Scientist: The target is an archaeal peptidyl-prolyl cis-trans isomerase.

Target sequence: MKTAKNGDKVKVEYTLTLDDGQVVDTSKGRDPLEFTLGEGHVIKGFNDAVVGMKVNEEKDFKVEPKDGYGEPRPDMKLKLPRQNLSKEQTPQVGMIIGMTMQDGRKAMGKIFEVTEEHLGIDLNHPLAGEVLNFHIKLISF

Starting minibinder sequence: SEEEKEKLLEELKEKLKEFLKFLSKFKGVDVTIYIYEEDGKLDIEIFYNMDESEYSIIDYNELRKKHDEIFDVVIKLRQ

Co-folded model of the target and the binder:
Amino acid sequence: MKTAKNGDKVKVEYTLTLDDGQVVDTSKGRDPLEFTLGEGHVIKGFNDAVVGMKVNEEKDFKVEPKDGYGEPRPDMKLKLPRQNLSKEQTPQVGMIIGMTMQDGRKAMGKIFEVTEEHLGIDLNHPLAGEVLNFHIKLISF
Amino acid sequence: SEEEKEKLLEELKEKLKEFLKFLSKFKGVDVTIYIYEEDGKLDIEIFYNMDESEYSIIDYNELRKKHDEIFDVVIKLRQ
């Protein structure tokens, strides 16, 4: 029986839920997720789970943060003075902002707080710290 | 040099085009890009709101990659 291996271009249907049962992402209503195994296109835990699957095989598995999006880091939550933004900006909580920092590094994060003095920007991945529960079906390779 | 700066500006233009083309596949994405010069240095601020229900695992990874590619060029232009 043929099984998927690194280097194969695969199509996978998936549903991602958190431990409370909340669905936070799914391929339902969209084309199956298409990617090449072993190329770093998806998190390690997802890639590793697909390796060895047969076409039409279904699988349930958990991905711990270390193999997913990592643990949330408090040092990835930054306070930026309002003066660091151009005067044309109208920042709002929930927006994603991409910018350079004063030390020359790049930053991309979600605004979680806006005050008269600063912006709070969270550079963590939205799913950092979460255990990811996947149901997948290998469609083709 | 002016030659290197022109080359980097053309690269930035191409990266922004790729980024906008990628974003066009999503519904409900609002994007504002501010390009300005401060103290003789180019800078870019990108604000966008994306409905998390509209993207997949690979889409999110690709978004971050394209964002990083844009800002890698910006950083070089600022040197």
């Amino acid at each position: 029986m043929k099984t998927a291996k690194n280097g194969d271009k695969v199509k996978v249907e998936y549903t991602l839920t958190l431990d409370d049962g909340q669905v936070v992402d799914t391929s339902k209503g969209r084309d199956p997720l298409e990617f090449t195994l072993g190329e770093g296109h998806v998190i390690k835990g997802f890639n590793d789970a697909v390796v060895g699957m047969k076409v039409n095989e279904e699988k349930d598995f958990k991905v711990e943060p270390k193999d997913g999006y990592g643990e949330p880091r408090p040092d990835m939550k930054l306070k930026l003075p309002r003066q660091n933004l151009s005067k044309e900006q109208t920042p709002q909580v929930g927006m994603i902002i991409g910018m350079t920092m004063q030390d020359g590094r790049k930053a991309m994060g979600k605004i979680f707080e806006v005050t008269e003095e600063h912006l709070g920007i969270d550079l963590n991945h939205p799913l950092a710290g979460e255990v990811l529960n996947f149901h997948i079906k290998l469609i083709s390779f | 040099s002016e030659e290197e700066k022109e080359k980097l500006l053309e690269e930035l233009k191409e990266k922004l085009k790729e980024f906008l083309k990628f974003l066009s596949k999503f519904k409900g994405v609002d994007v504002t890009i501010y390009i300005y010069e401060e103290d003789g240095k180019l800078d870019i601020e990108i604000f966008y709101n994306m409905d998390e229900s509209e993207y997949s695992i690979i889409d999110y990874n690709e978004l971050r990659k394209k964002h990083d590619e844009i800002f890698d060029v910006v950083i070089k232009l600022r040197q």

All structures and binding effects here are computed predictions, with no experimental measurements behind them.

Does I58F+K65R, in the binder's second helix, enhance predicted binding?

Colleague: Yes, it does. I58 rests against the target's L33 and H41, while the larger F58 contacts Y14, L33, V42 and F46, plausibly filling that hydrophobic pocket better. R65 reaches target H41, where K65 has no lasting contact, and binder N61 gains a hydrogen bond to target Y69. This candidate alone cannot divide the credit, and both mutations enter the parent sequence.

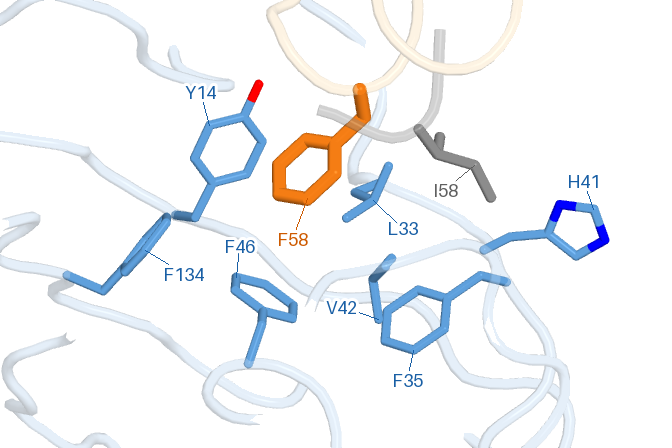
I58F near target Y14, L33, V42 and F46, with the old side chain gray, the new one orange and target residues blue. Each close-up shows one of several predicted models, with close polar atoms joined by dashes; the text follows the consensus of the predictions, so the two can differ.

Scientist: Is Y48F+I57L a predicted gain or loss?

Colleague: Seemingly a loss. On the binder's second strand, F48 keeps the backbone hydrogen bond to target I96 and adds contact with M108. In the second helix, L57 still meets the target's D25 and L127 but loses H125. Isoleucine's shape may fit better there, though either mutation could be responsible.

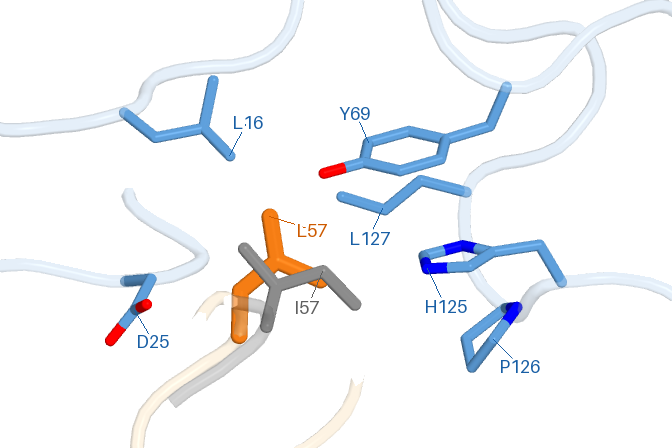
I57L beside target D25, H125 and L127.

Scientist: Is F58L+R65G expected to bind better than the parent sequence?

Colleague: No, it's predicted to be a far poorer binder. L58 keeps the target's L33 and V42 but lets go of the aromatic Y14 and F46, and G65 has no side chain to reach H41. Glycine may also loosen the helix.

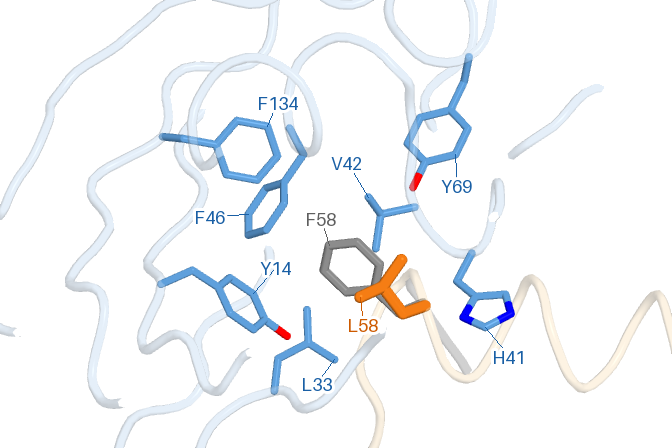
F58L among target Y14, L33, V42 and F46.

Scientist: Does I57S+D72M improve binding in the predictions?

Colleague: No, it reduces it. S57 adds a hydrogen bond to target D25 and touches Y69, but gives up isoleucine's packing against H125 and L127. Farther along the helix, M72 cannot form aspartate's salt bridge with target K106. Binder N61 also loses its hydrogen bonds to the target's Y69 and H125, so there are several possible causes.

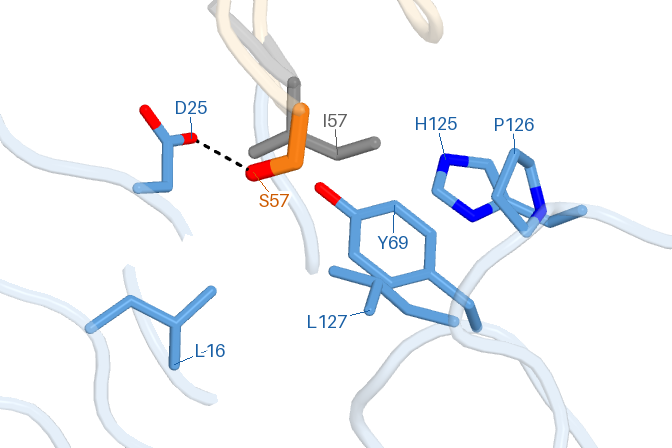
I57S near target D25, Y69, H125 and L127.

Scientist: Is R65F a gain or a loss?

Colleague: Seemingly neither; the prediction is a wash. Phenylalanine lies against target H41 as arginine does, suggesting that the positive charge is dispensable. The parent sequence keeps R65.

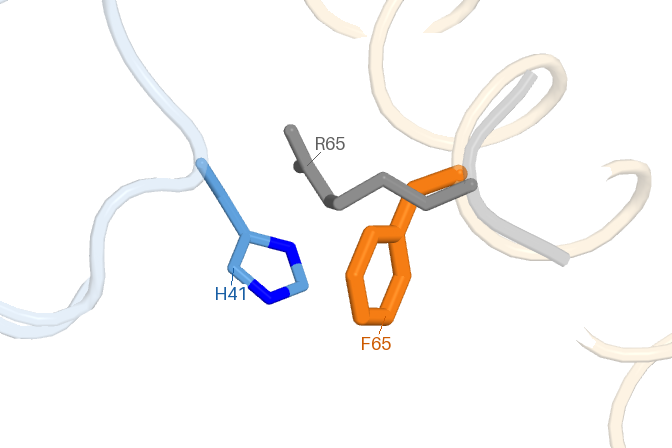
R65F next to target H41.

Scientist: Would I46N+N61F make a better binder?

Colleague: No, a much poorer one by prediction. In the parent sequence, I46 on the second strand pairs its backbone with target G98, and N61 hydrogen-bonds to the target's Y69 and H125. The candidate has no reliable binding pose, so its contacts are unknown. Asparagine may weaken the strand, and phenylalanine is bulky and cannot make those side-chain hydrogen bonds.

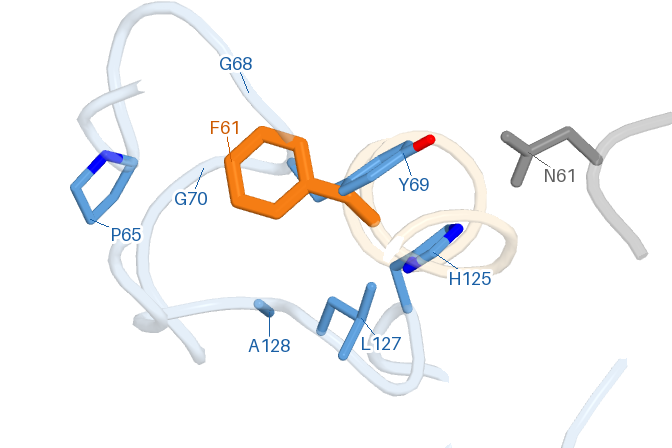
N61F laid onto the parent sequence's pose, near target Y69, H125 and L127.

Scientist: Does S56E, in the loop before the second helix, enhance binding?

Colleague: No, predicted binding falls sharply. S56 only grazes the target's Y14, D25 and R30. E56 gains a hydrogen bond to Y14 and a salt bridge with R30, but brings its negative charge close to D25. That repulsion, or crowding where a small residue sits, may outweigh the new bonds.

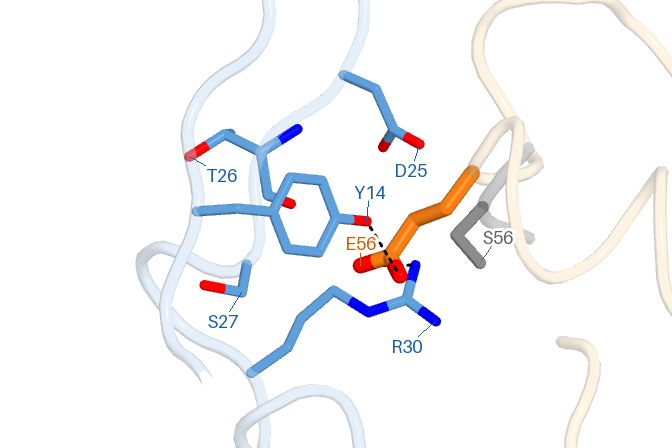
S56E near target Y14, D25 and R30.

Scientist: Does R64M, in the second helix, come out as a gain or a loss?

Colleague: Neither, as modelled. Methionine preserves the packing against target M108 and drops arginine's hydrogen bond to the L123 backbone. The long nonpolar part of the side chain may be what counts. R64 stays.

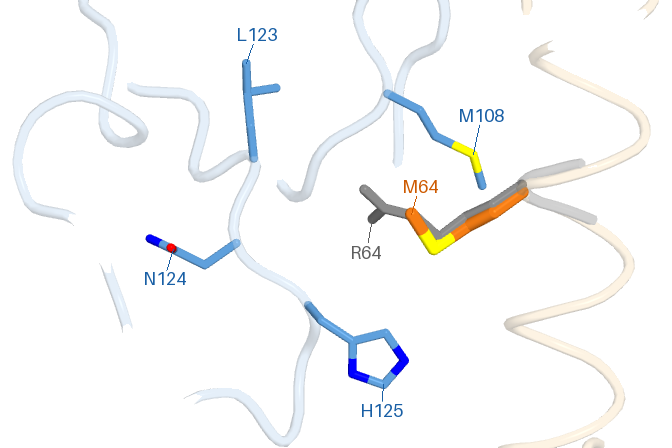
R64M beside target M108 and L123.

Scientist: Is E45Y+V74A predicted to outdo the parent sequence?

Colleague: No, they're on par. On the second strand, E45 touches target L85, and Y45 extends that to L80 and M99. Helix position 74 only brushes target T100 with either side chain. Binder D43 and R64 lose hydrogen bonds to the target's T100 and L123, perhaps offsetting the extra packing. Neither mutation is kept.

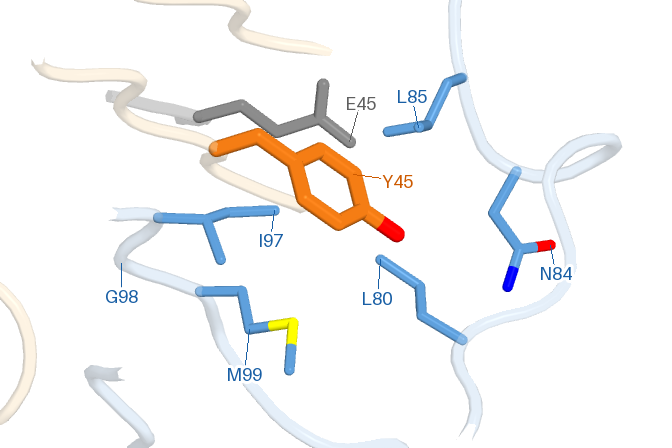
E45Y near target L80, L85 and M99.

Scientist: Does D43A+D72P strengthen predicted binding?

Colleague: No, it weakens it. A43 loses the second strand's hydrogen bond to target T100, and P72 loses the salt bridge with target K106. Proline may also distort the helix, which would fit nearby binder F71 slipping off the target's G98 and M99, and I75 off K106.

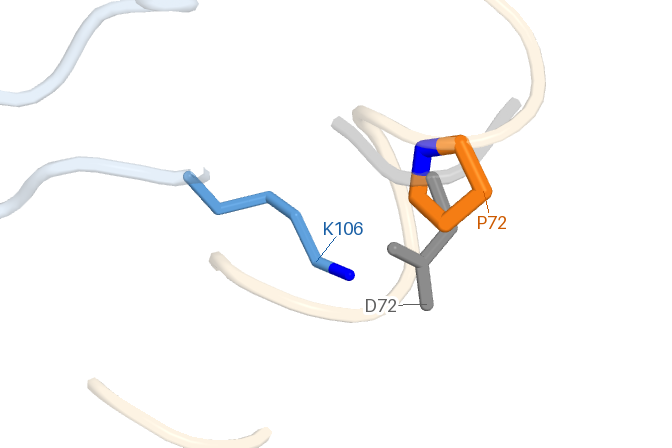
D72P beside target K106.

Scientist: Gain or loss for S56I+I75V?

Colleague: A large predicted loss. The candidate has no dependable pose to compare with the parent sequence, where S56 skims the target's Y14, D25 and R30, and I75 leans on K106. Both larger residues tried at 56 accompany steep losses, hinting at limited room, although shortening I75 could contribute here.

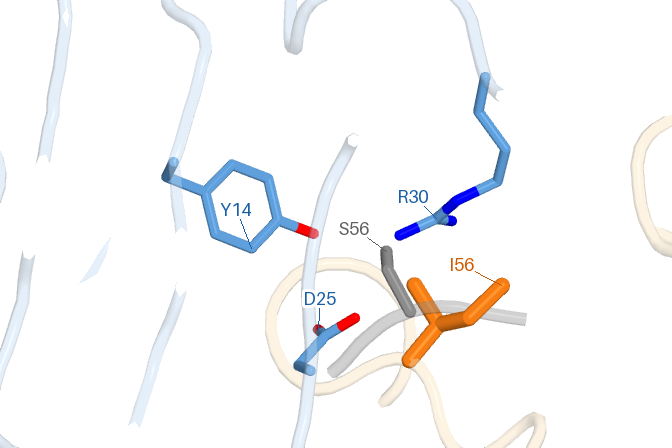
S56I near target Y14, D25 and R30.

Scientist: Is Y36L+D68E the better binder?

Colleague: No, it's predicted to match the parent sequence, which stays. Position 36, on the first strand, has no persistent target contact either way. In the second helix, the longer E68 turns a glancing contact with target K106 into a salt bridge, while binder R64 loses its hydrogen bond to target L123. An added salt bridge need not bring a net benefit.

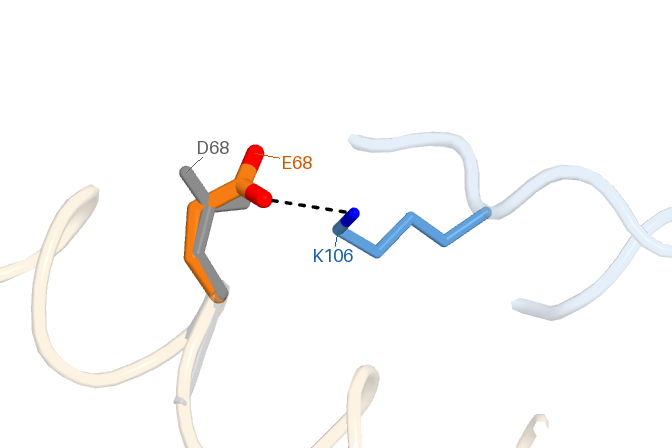
D68E beside target K106.

Scientist: Does N61D enhance binding?

Colleague: Yes, it's predicted to, and D61 joins the parent sequence. Like asparagine, aspartate hydrogen-bonds from the second helix to the target's Y69 and H125 and lies against Y69. The contacts alone don't explain the gain, but a charged carboxylate may accept those hydrogen bonds more strongly in nearly the same space.

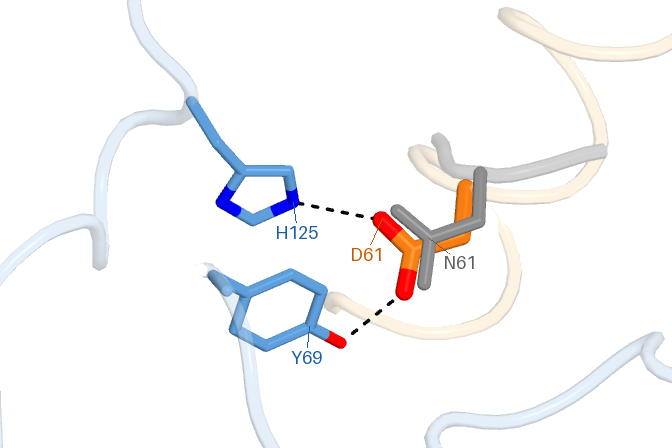
N61D with target Y69 and H125.

Scientist: Is F58L on its own a gain or a loss?

Colleague: A loss in the predictions. F58 contacts the target's Y14, L33, V42, F46 and F134. Leucine retains only the first two, and a new backbone hydrogen bond to D25 apparently doesn't compensate. Binder S53 and I57 also lose their contacts with target R30 and H125, respectively.

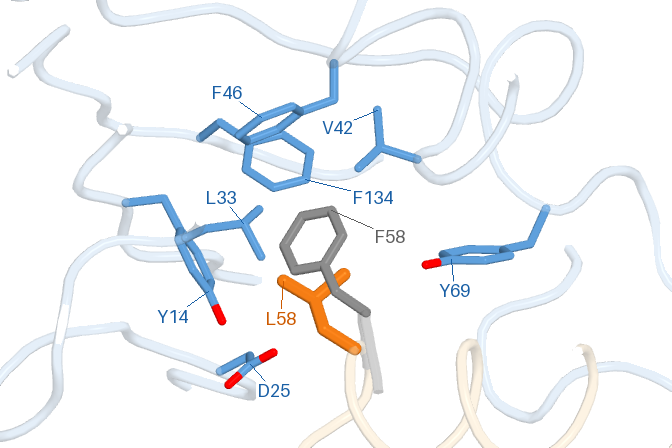
F58L among target Y14, D25, L33, V42, F46 and F134.

Scientist: Should S53R+I57G bind better than the parent sequence?

Colleague: No, it's expected to bind less well. In the loop, R53 loses the backbone hydrogen bond that S53 makes to target R30, possibly through charge repulsion. G57 keeps its backbone bond to target D25 but has nothing to set against H125 and L127. Every replacement of I57 so far loses its packing on H125 and fares worse, though always alongside another mutation.

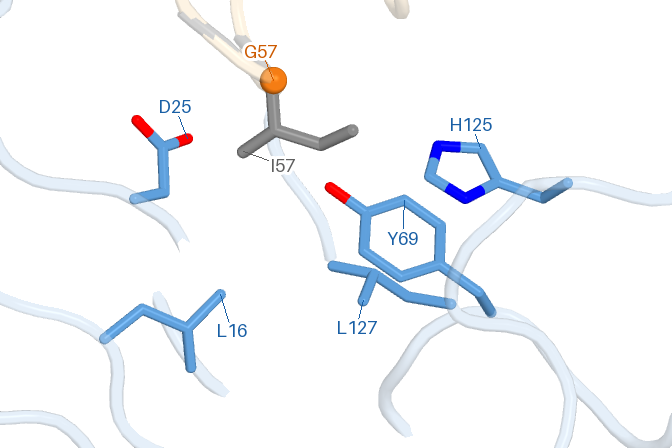
I57G near target D25, H125 and L127.

Scientist: Does F58I, restoring the starting residue, enhance binding?

Colleague: No, it lowers predicted binding. Like leucine, isoleucine reaches the target's Y14 and L33 but misses V42, F46 and F134. This isolates the value of F58: hydrophobicity alone seems insufficient without the ring's size and shape.

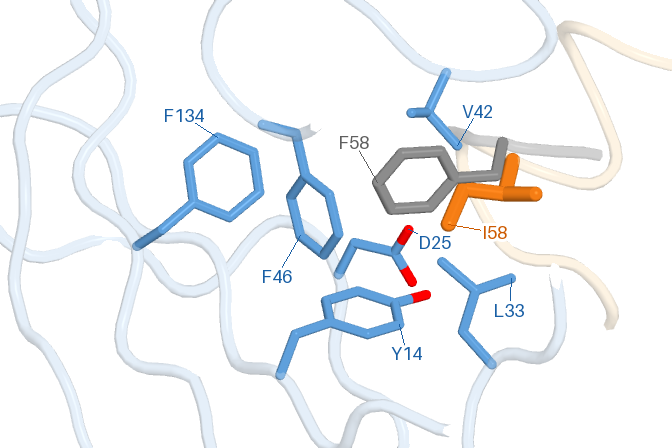
F58I among target Y14, L33, V42, F46 and F134.

Scientist: Is F47L+E54K a gain or a loss?

Colleague: A large predicted gain, and both mutations are kept. On the second strand, L47 retains phenylalanine's contacts with the target's Q89, P91 and I97 and adds M95. In the loop, E54 just grazes target R30, and K54 has no consistent contact. Binder E45 gains a hydrogen bond to target S86, and D68 a salt bridge with K106, while a few packing contacts disappear. Leucine may seat the strand better, but these modest changes don't fully explain the gain, and neither mutation is tried alone.

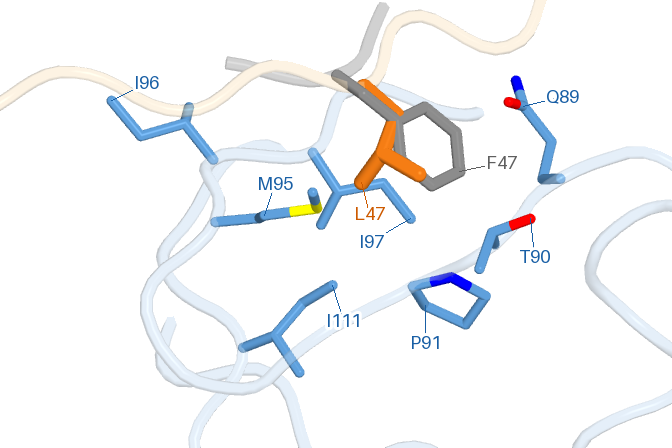
F47L near target Q89, P91, M95 and I97.

Scientist: Which design is best overall?

Colleague: That last candidate, carrying F47L+E54K+I58F+N61D+K65R. It is predicted to bind far better than the starting design, with a confidently modelled interface.

Final sequence: SEEEKEKLLEELKEKLKEFLKFLSKFKGVDVTIYIYEEDGKLDIEILYNMDESKYSIFDYDELRRKHDEIFDVVIKLRQ

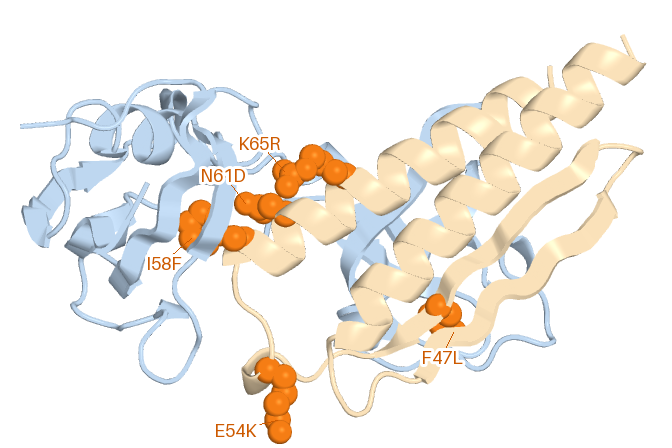
The final complex, with the target pale blue, the binder pale orange and side chains that differ from the start as orange spheres.

Scientist: What does this target want from a binder?

Colleague: The predictions favor a strand and a helix working together. Binder I46 and Y48 pair their backbones with target G98 and I96, while leucine at 47, favored together with K54, sits against P91, M95 and I97.

On the helix, the clearest preferences are phenylalanine at 58, for the target pocket lined by Y14, L33, V42, F46 and F134, and aspartate at 61, for Y69 and H125. Evidence from paired mutations supports keeping I57 against target H125 and L127, D43 by T100, and D72 by K106. Binder positions 64 and 65 are more tolerant, accepting methionine and phenylalanine, respectively.

The predictions argue against smaller aliphatic residues at 58, glycine or proline in the binding helix, and enlarging S56, particularly with a negative charge beside target D25.